Side-chain changes in a minibinder against RsfS

The target was ribosomal silencing factor RsfS, from the Terrabacteria group.

Target sequence: MTSREKALAIARAAEAKKAADVVILDMEGLTLIADYFVICHGQNPIHVRAIADGVEEDLAEQGQMPSHREGYDAARWVLLDFDDVVLHVFLAAEREYYALERLWGDARRLELESLPGS

Starting binder sequence: SEEERREREEKRREVEALIRQILEALKHFDPNSSIYQFAMRIVSRGEFDDTMLHQLKWLLRKLRRVIAILAR

Predicted complex (target, then binder):
Amino acid sequence: MTSREKALAIARAAEAKKAADVVILDMEGLTLIADYFVICHGQNPIHVRAIADGVEEDLAEQGQMPSHREGYDAARWVLLDFDDVVLHVFLAAEREYYALERLWGDARRLELESLPGS
Amino acid sequence: SEEERREREEKRREVEALIRQILEALKHFDPNSSIYQFAMRIVSRGEFDDTMLHQLKWLLRKLRRVIAILAR
């Protein structure tokens, strides 16, 4: 599975759990911390955890496990580190504070148009 | 309880130590770089938050990994 394919799979799994405003940032050439960031938010801590759980379960069925999971219990900012792709699941207020999309506003955004049904 | 208070104080000290280590690691990065600005956004929140402990650990690990890659 390529980094691009992994980022798309993570984003699809987040959308399946009704994550809000799923964005995929292509980080290649901009930083060495990851190839892609996938960013979304949930409506409340229960929803944030459900998104994280759904992504982790779906990727595990594809043989992909995160090396690290951070912030799950508080569910204000849950981070799933899949090495070359990092998923960020925020509460809306935390997403606005960290403003990762603005920080990397020059990053190309990967589209989900390749999903089944479109 | 006294045990709960000691645990909270220990976590606060751990957060402070991680922030110091992150700031030290950031000396290896261009202050105008996106990774530097990202790190500073996280450490500059200004509120104690036990949930930040895990994000700080992740951040420090990533910064050290990048430093190791660049140090060859």

No experiment stood behind these structures or binding outcomes; all were computed predictions.

1. The first round paired p.Ser34Arg in the binder's second helix with p.His54Arg in its third, and the prediction was that they strengthened binding. Ser34 had hydrogen-bonded to target Trp104; arginine instead lay against target Leu103 and Trp104 and formed a salt bridge with Asp106. Binder Arg54 kept histidine's contact with target Glu70 and added a salt bridge to it. Both changes brought positive charge to an acidic residue, which plausibly helped, though neither could be credited alone. Both were carried forward.

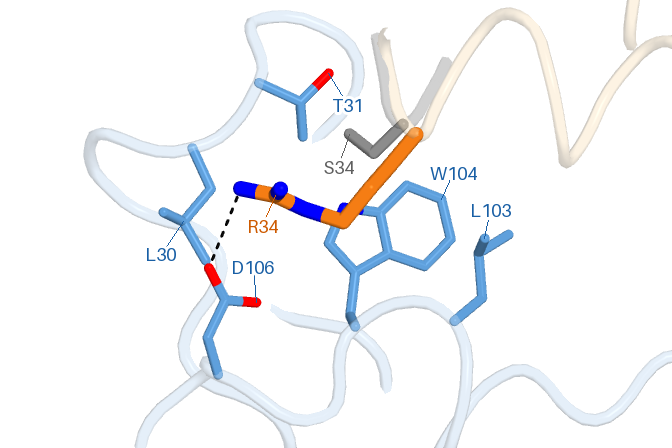
The p.Ser34Arg change, with the old side chain gray, the new one orange, and target residues including Leu103, Trp104 and Asp106 blue. In every panel, a dashed line is a polar contact in that particular model; the text counts only contacts that most of the models share.

2. The verdict on p.Arg61Ile, in the third helix, was a predicted affinity far below that of the best design so far. Arg61 had made a hydrogen bond to target His68 and a salt bridge to target Glu70. Isoleucine's short hydrocarbon side chain could supply neither, perhaps explaining why the variant could not be placed reliably on the target.

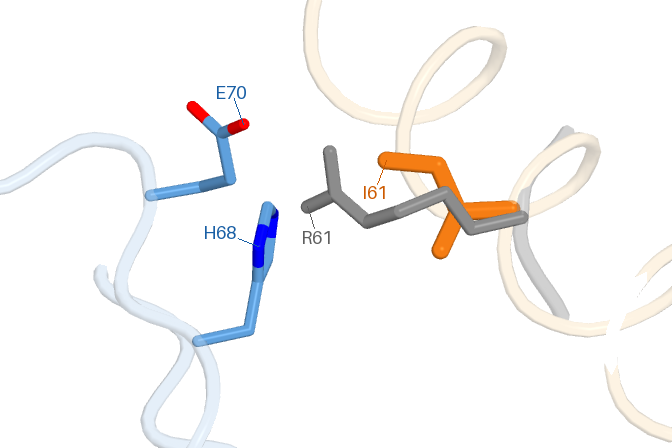
The p.Arg61Ile change beside target His68 and Glu70.

3. Set against the best design so far, p.Asp49Glu in a loop with p.Arg65Gln in the third helix came out worse in predicted binding. Asp49 had formed a salt bridge with target Arg76, whereas the longer glutamate only grazed that residue and Ala74. Binder position 65 made no lasting contact either way, and binder Lys62 lost a hydrogen bond to the backbone of target Asp83. Keeping the negative charge was apparently not enough, although the changes were not separated.

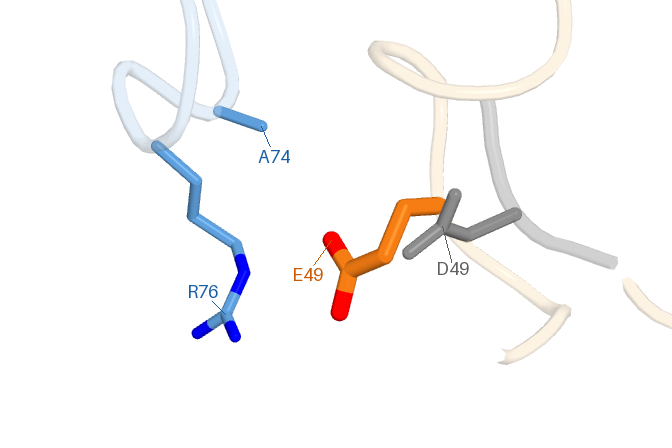
The p.Asp49Glu change near target Ala74 and Arg76.

4. With p.Phe38Trp and p.Arg45Glu, both in the second helix, binding was expected to be much weaker than for the best design so far. Phe38 had nestled among target Trp77, Leu100, Leu103 and Trp104; tryptophan lost Trp104 while hydrogen-bonding to the backbone of target Tyr98. Reversing the charge at binder position 45 removed a salt bridge to target Glu94. Added bulk, reversed charge or both could have been responsible.

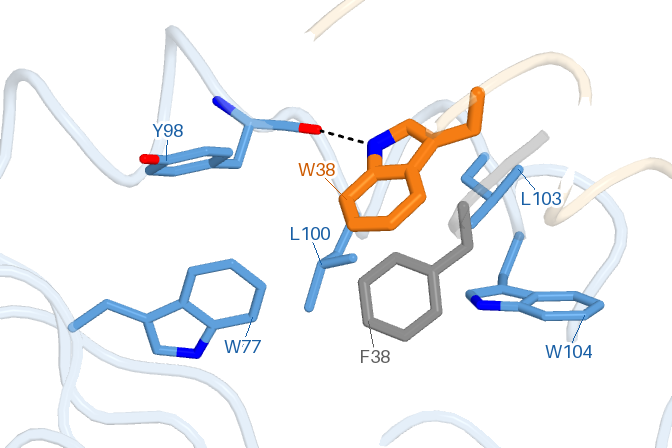
The p.Phe38Trp change among target Trp77, Tyr98, Leu100, Leu103 and Trp104.

5. For p.Gly46Pro, in the loop after the second helix, the prediction was that binding weakened. Neither residue held a steady contact with the target, though binder Lys62 again lost its bond to the backbone of target Asp83. Proline may have constrained the loop, but the local contacts offered no explanation.

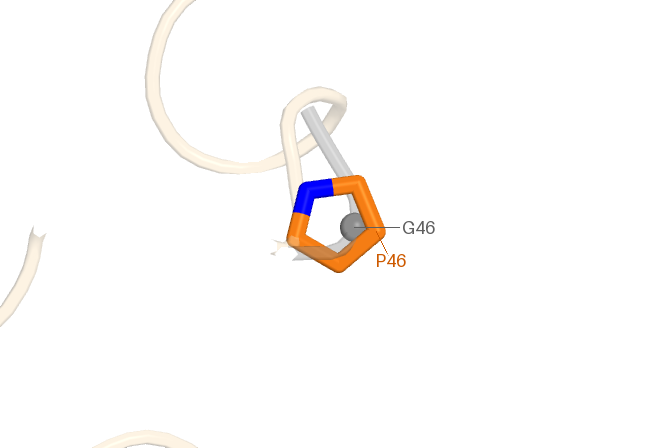
The p.Gly46Pro change, with no target residue near enough to draw.

6. The standing of p.Ile35Tyr, in the second helix, was a sharply diminished predicted affinity. Isoleucine had rested against target Ile33; tyrosine gave that up for a hydrogen bond to target Thr31 and contact with Trp104. Other contacts shifted too, with binder Phe38 losing target Trp104 and binder Gln37 losing target Leu103. The large ring seemed to disturb its neighbours' fit.

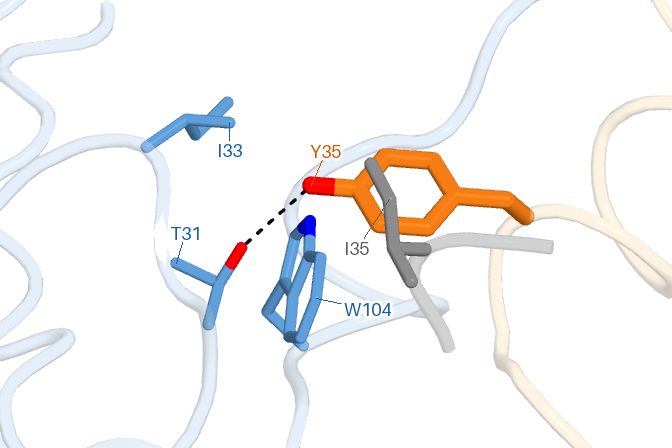
The p.Ile35Tyr change with target Thr31, Ile33 and Trp104.

7. Compared with the best design so far, p.Arg34Asn with p.Arg45Ile came out far worse in modelled binding, and no dependable bound arrangement emerged. These second-helix arginines had formed salt bridges with target Asp106 and Glu94, respectively. Removing both charges may have loosened both ends of the helix, but each change's share remained unknown.

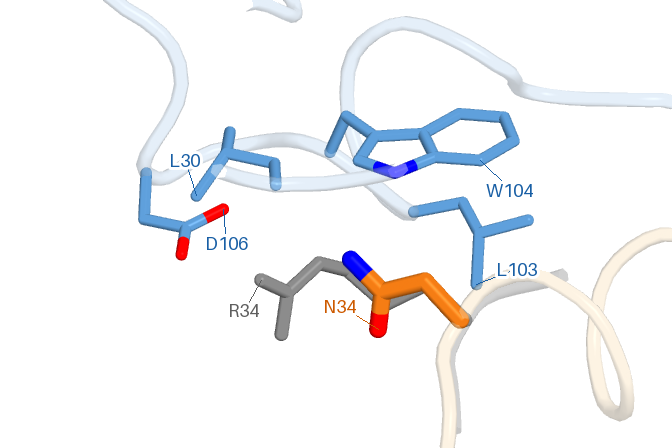
The p.Arg34Asn change, overlaid on the earlier design's pose, near target Leu103, Trp104 and Asp106.

8. For the p.Thr51Glu variant, in the third helix, binding was expected to be much weaker. Threonine had only brushed target Ala74, Arg76 and Trp77, yet with glutamate the binder found no convincing placement. A longer, charged side chain may have been hard to accommodate there, even near an arginine, but such light contacts did not establish a cause.

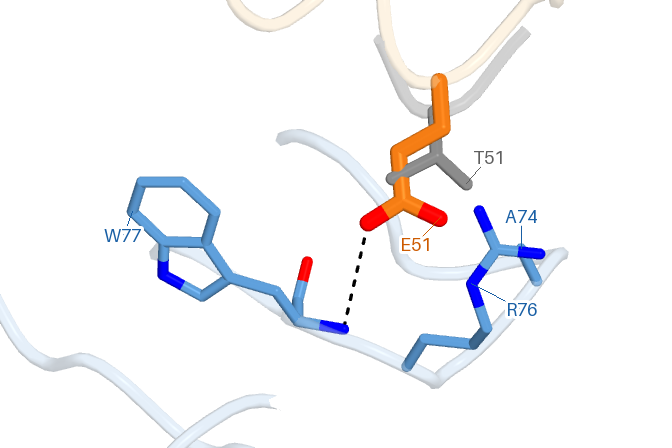
The p.Thr51Glu change beside target Ala74, Arg76 and Trp77.

9. The calculation suggested that p.Arg41His, in the second helix, strengthened binding. Arginine had bonded to the target backbone at Tyr97 and Tyr98. Histidine kept the Tyr98 hydrogen bond and settled against target Ala99 and Leu103, while binder Arg45 took up the backbone bond to Tyr97 and contact with Tyr98. A compact polar ring apparently suited this spot, despite some lost packing nearby. The change was carried forward.

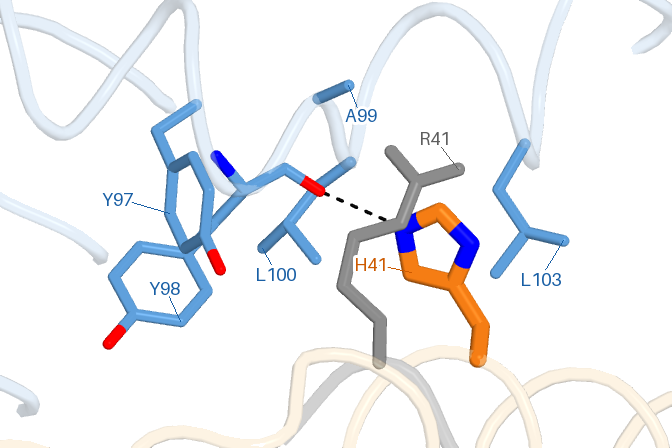
The p.Arg41His change with target Tyr97, Tyr98, Ala99 and Leu103.

10. The verdict on p.Lys62Gly, in the third helix, was a large fall in computed affinity from the best design so far. Lysine had formed a salt bridge with target Asp81 and hydrogen bonds to the backbone at Ile33 and Asp83. Glycine scarcely reached Ile33. Losing that polar network probably mattered, and glycine's flexibility may also have destabilized the helix.

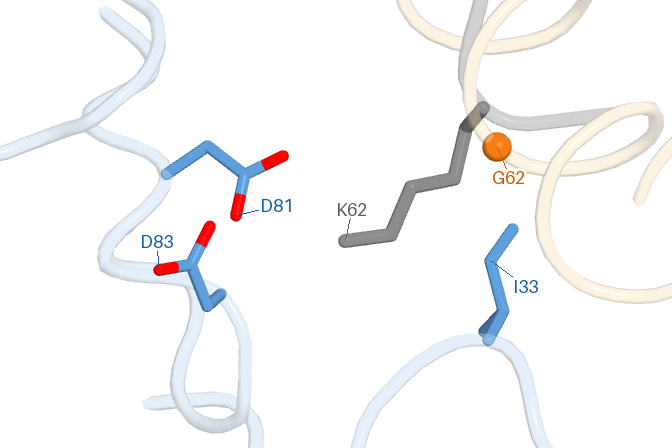
The p.Lys62Gly change near target Ile33, Asp81 and Asp83.

11. Set against the best design so far, p.His41Val was predicted to bind far worse. Valine lost histidine's hydrogen bond to the backbone of target Tyr98 and only skimmed Tyr98 and Leu103. Binder Arg45 and Met52 also lost their packing against that tyrosine. Since arginine and histidine had both supplied the bond, the position seemed to need a donor with enough reach.

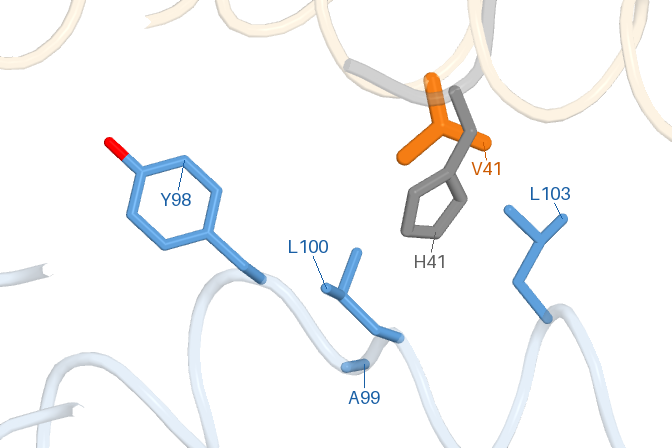
The p.His41Val change beside target Tyr98, Ala99 and Leu103.

12. With p.Trp58Tyr, in the third helix, binding was expected to be much weaker. Tryptophan had spanned target Ile33, His68, Leu79, Asp81 and Val86, hydrogen-bonding to Asp81. Tyrosine preserved that bond but lost Ile33 and Val86, suggesting that the broad double ring mattered for covering this largely hydrophobic patch.

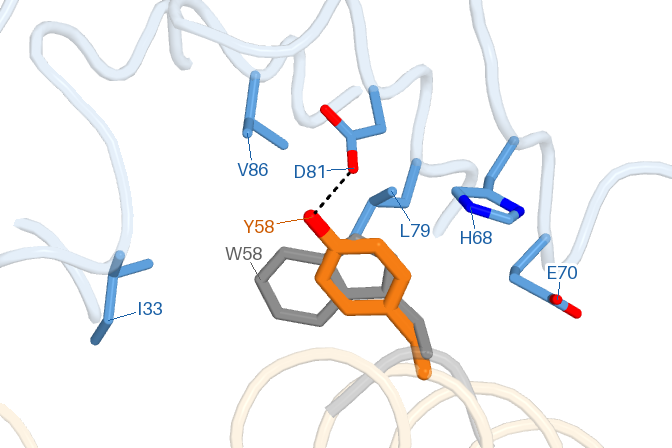
The p.Trp58Tyr change among target Ile33, His68, Leu79, Asp81 and Val86.

13. The prediction for p.Glu47Ile, in the loop between the second and third helices, was that it weakened binding. Glutamate had both touched and hydrogen-bonded to target Tyr97. Isoleucine lay against target Tyr97 and Tyr98 but could not make that bond, and the extra nonpolar contact apparently did not compensate.

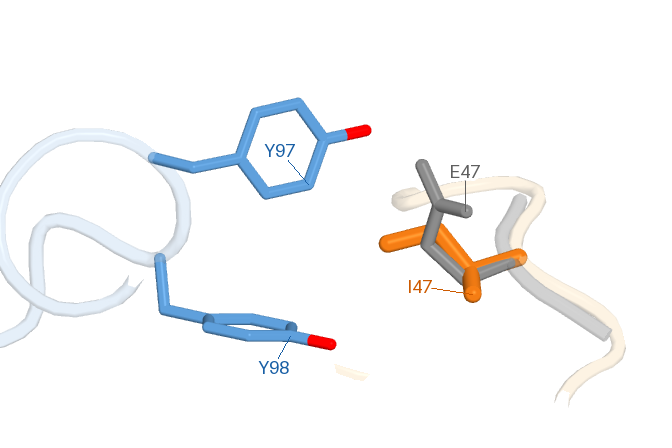
The p.Glu47Ile change next to target Tyr97 and Tyr98.

14. The standing of p.Gln55Trp, in the third helix, was a greatly reduced predicted affinity. Glutamine had hydrogen-bonded to the backbone of target Trp77 while resting against Trp77 and Leu79. The new ring still touched Trp77 but lost both the bond and Leu79, so a slender amide seemed the better match for this strand.

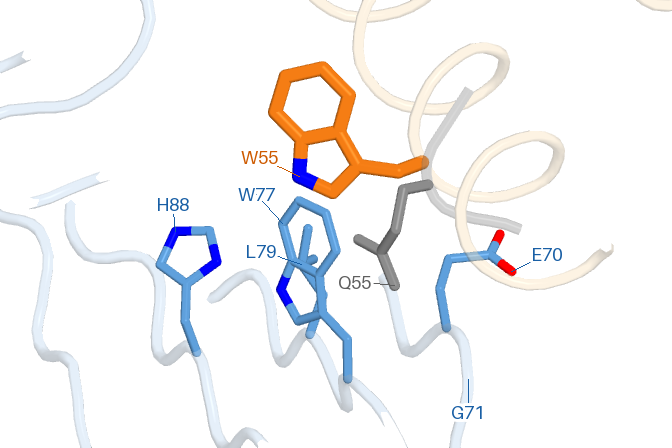
The p.Gln55Trp change with target Glu70, Gly71, Trp77 and Leu79.

15. Compared with the best design so far, p.Gln55Tyr came out far worse in computed binding. Tyrosine retained contact with both target Trp77 and Leu79, but the backbone hydrogen bond vanished, and binder Arg54 lost target Gly71. Tryptophan had suffered the same losses, which pointed to the missing bond, aromatic bulk or both.

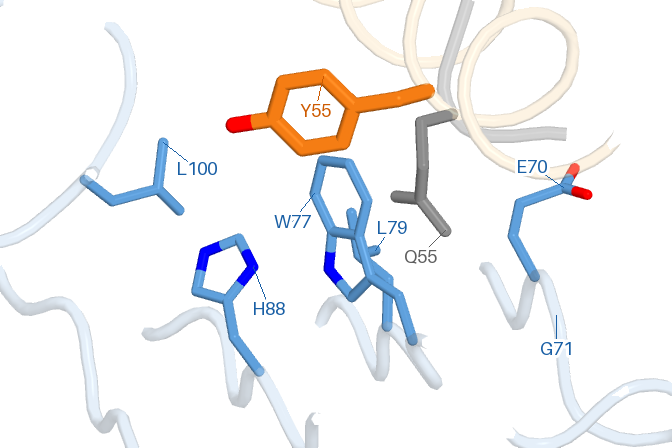
The p.Gln55Tyr change near target Gly71, Trp77, Leu79 and Leu100.

16. For the p.Ile35Glu variant, binding was expected to be stronger than for the best design so far. Glutamate kept isoleucine's contact with target Ile33 and added hydrogen bonds to Thr31 and the backbone of Leu32 in the same target loop. Unlike tyrosine earlier, it gained polar partners without surrendering Ile33, which probably explained the benefit. The change was carried forward.

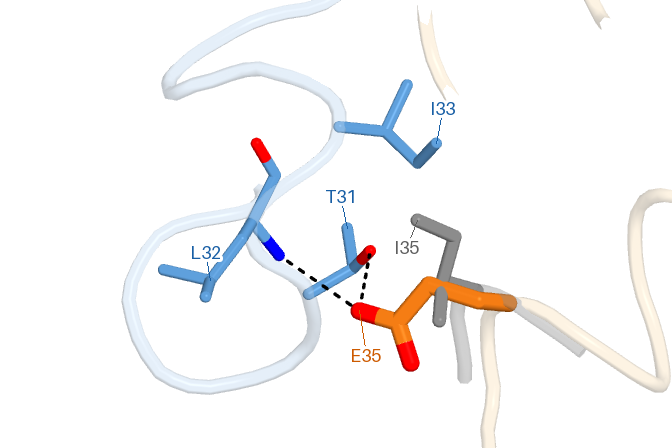
The p.Ile35Glu change beside target Thr31, Leu32 and Ile33.

17. The calculation suggested that p.Glu35Thr weakened binding. Threonine still hydrogen-bonded to target Thr31 and touched Ile33, but lost the packing against Thr31 and the bond to the Leu32 backbone. It was probably too short to engage this target loop as fully as glutamate had.

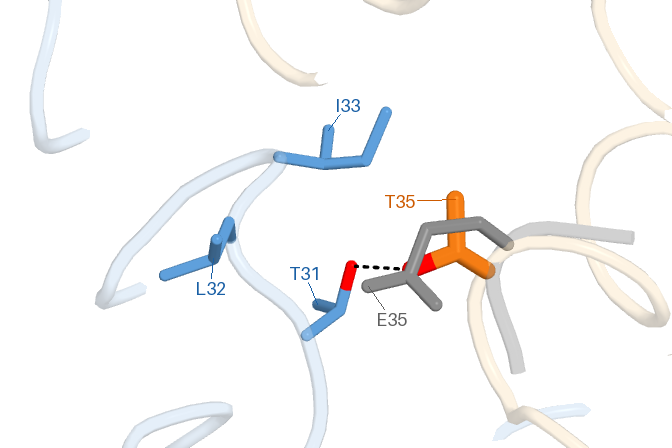
The p.Glu35Thr change beside target Thr31, Leu32 and Ile33.

18. The verdict on p.Trp58Tyr, now tried in the binder carrying Glu35, was a lower predicted affinity than that of the best design so far. Tyrosine again kept the hydrogen bond to target Asp81 while losing target Ile33 and Val86. The penalty was smaller than in round 12, but it supported the same inference about ring size.

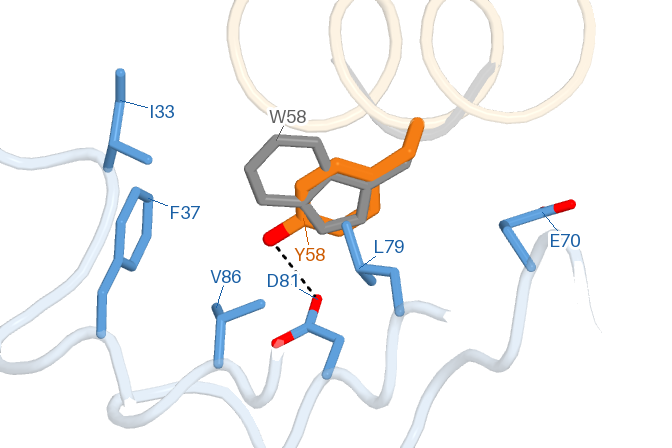
The p.Trp58Tyr change among target Ile33, Phe37, Leu79, Asp81 and Val86.

19. Set against the best design so far, p.Arg34Leu with p.Glu47Ile was predicted to bind far worse. Leucine touched target Leu30 and Thr31 but lost arginine's salt bridge to Asp106, its bond to the Leu103 backbone and its contact with Trp104. Binder Ile47 again lacked the hydrogen bond to target Tyr97. That change alone had cost less in round 13, hinting that leucine added to the damage, although the parent design differed.

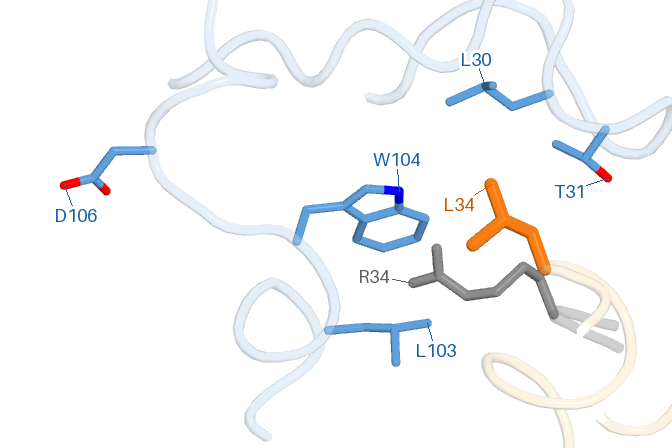
The p.Arg34Leu change with target Leu30, Thr31, Leu103, Trp104 and Asp106.

The best design overall came from round 16 and carried p.Ser34Arg, p.Ile35Glu, p.Arg41His and p.His54Arg. It was predicted to bind far better than the starting design, and its interface was modelled with confidence.

Final binder sequence: SEEERREREEKRREVEALIRQILEALKHFDPNSREYQFAMHIVSRGEFDDTMLRQLKWLLRKLRRVIAILAR

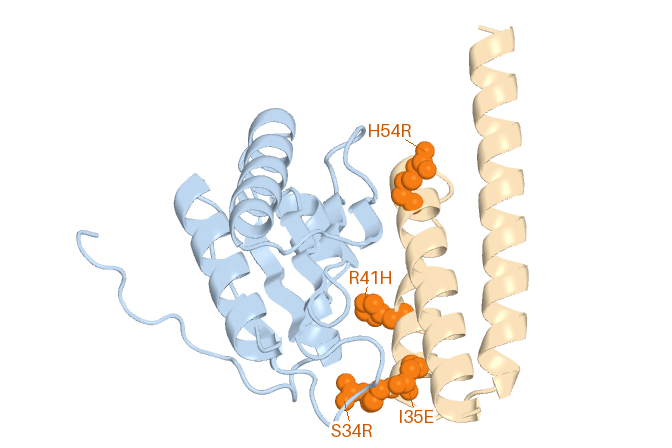
The whole final complex, with the target pale blue, the binder pale orange, and side chains that differ from the start as orange spheres.

What, then, did RsfS want from a binder? The predictions favored an aromatic centre surrounded by well-placed polar side chains. In the final model, binder Phe38 lay against target Ile33, Phe37, Leu103 and Trp104, while binder Trp58 covered target Ile33, Leu79 and Val86 and bonded to Asp81. Around them, the favored residues could hydrogen-bond to the target's backbone: binder Glu35 to Leu32, His41 to Tyr98, Gln55 to Trp77, and Lys62 to Ile33 and Asp83. Binder Arg45 and Glu47 both engaged target Tyr97.

The predictions also favored long, positive side chains facing the target's acids, with binder Arg34 at Asp106, Arg54 and Arg61 near Glu70, and Lys62 at Asp81. The evidence for binder positions 34, 38, 45 and 54 came only from paired changes, so it was less direct.

The changes to avoid, by these predictions, were those that stripped polar groups from binder positions 41, 47, 61 or 62, put aromatic bulk at 35 or 55, shortened Glu35 or shrank the ring at 58. Proline at 46 and glutamate at 51 were also disfavored, even though the residues they replaced had made little or no contact at the time.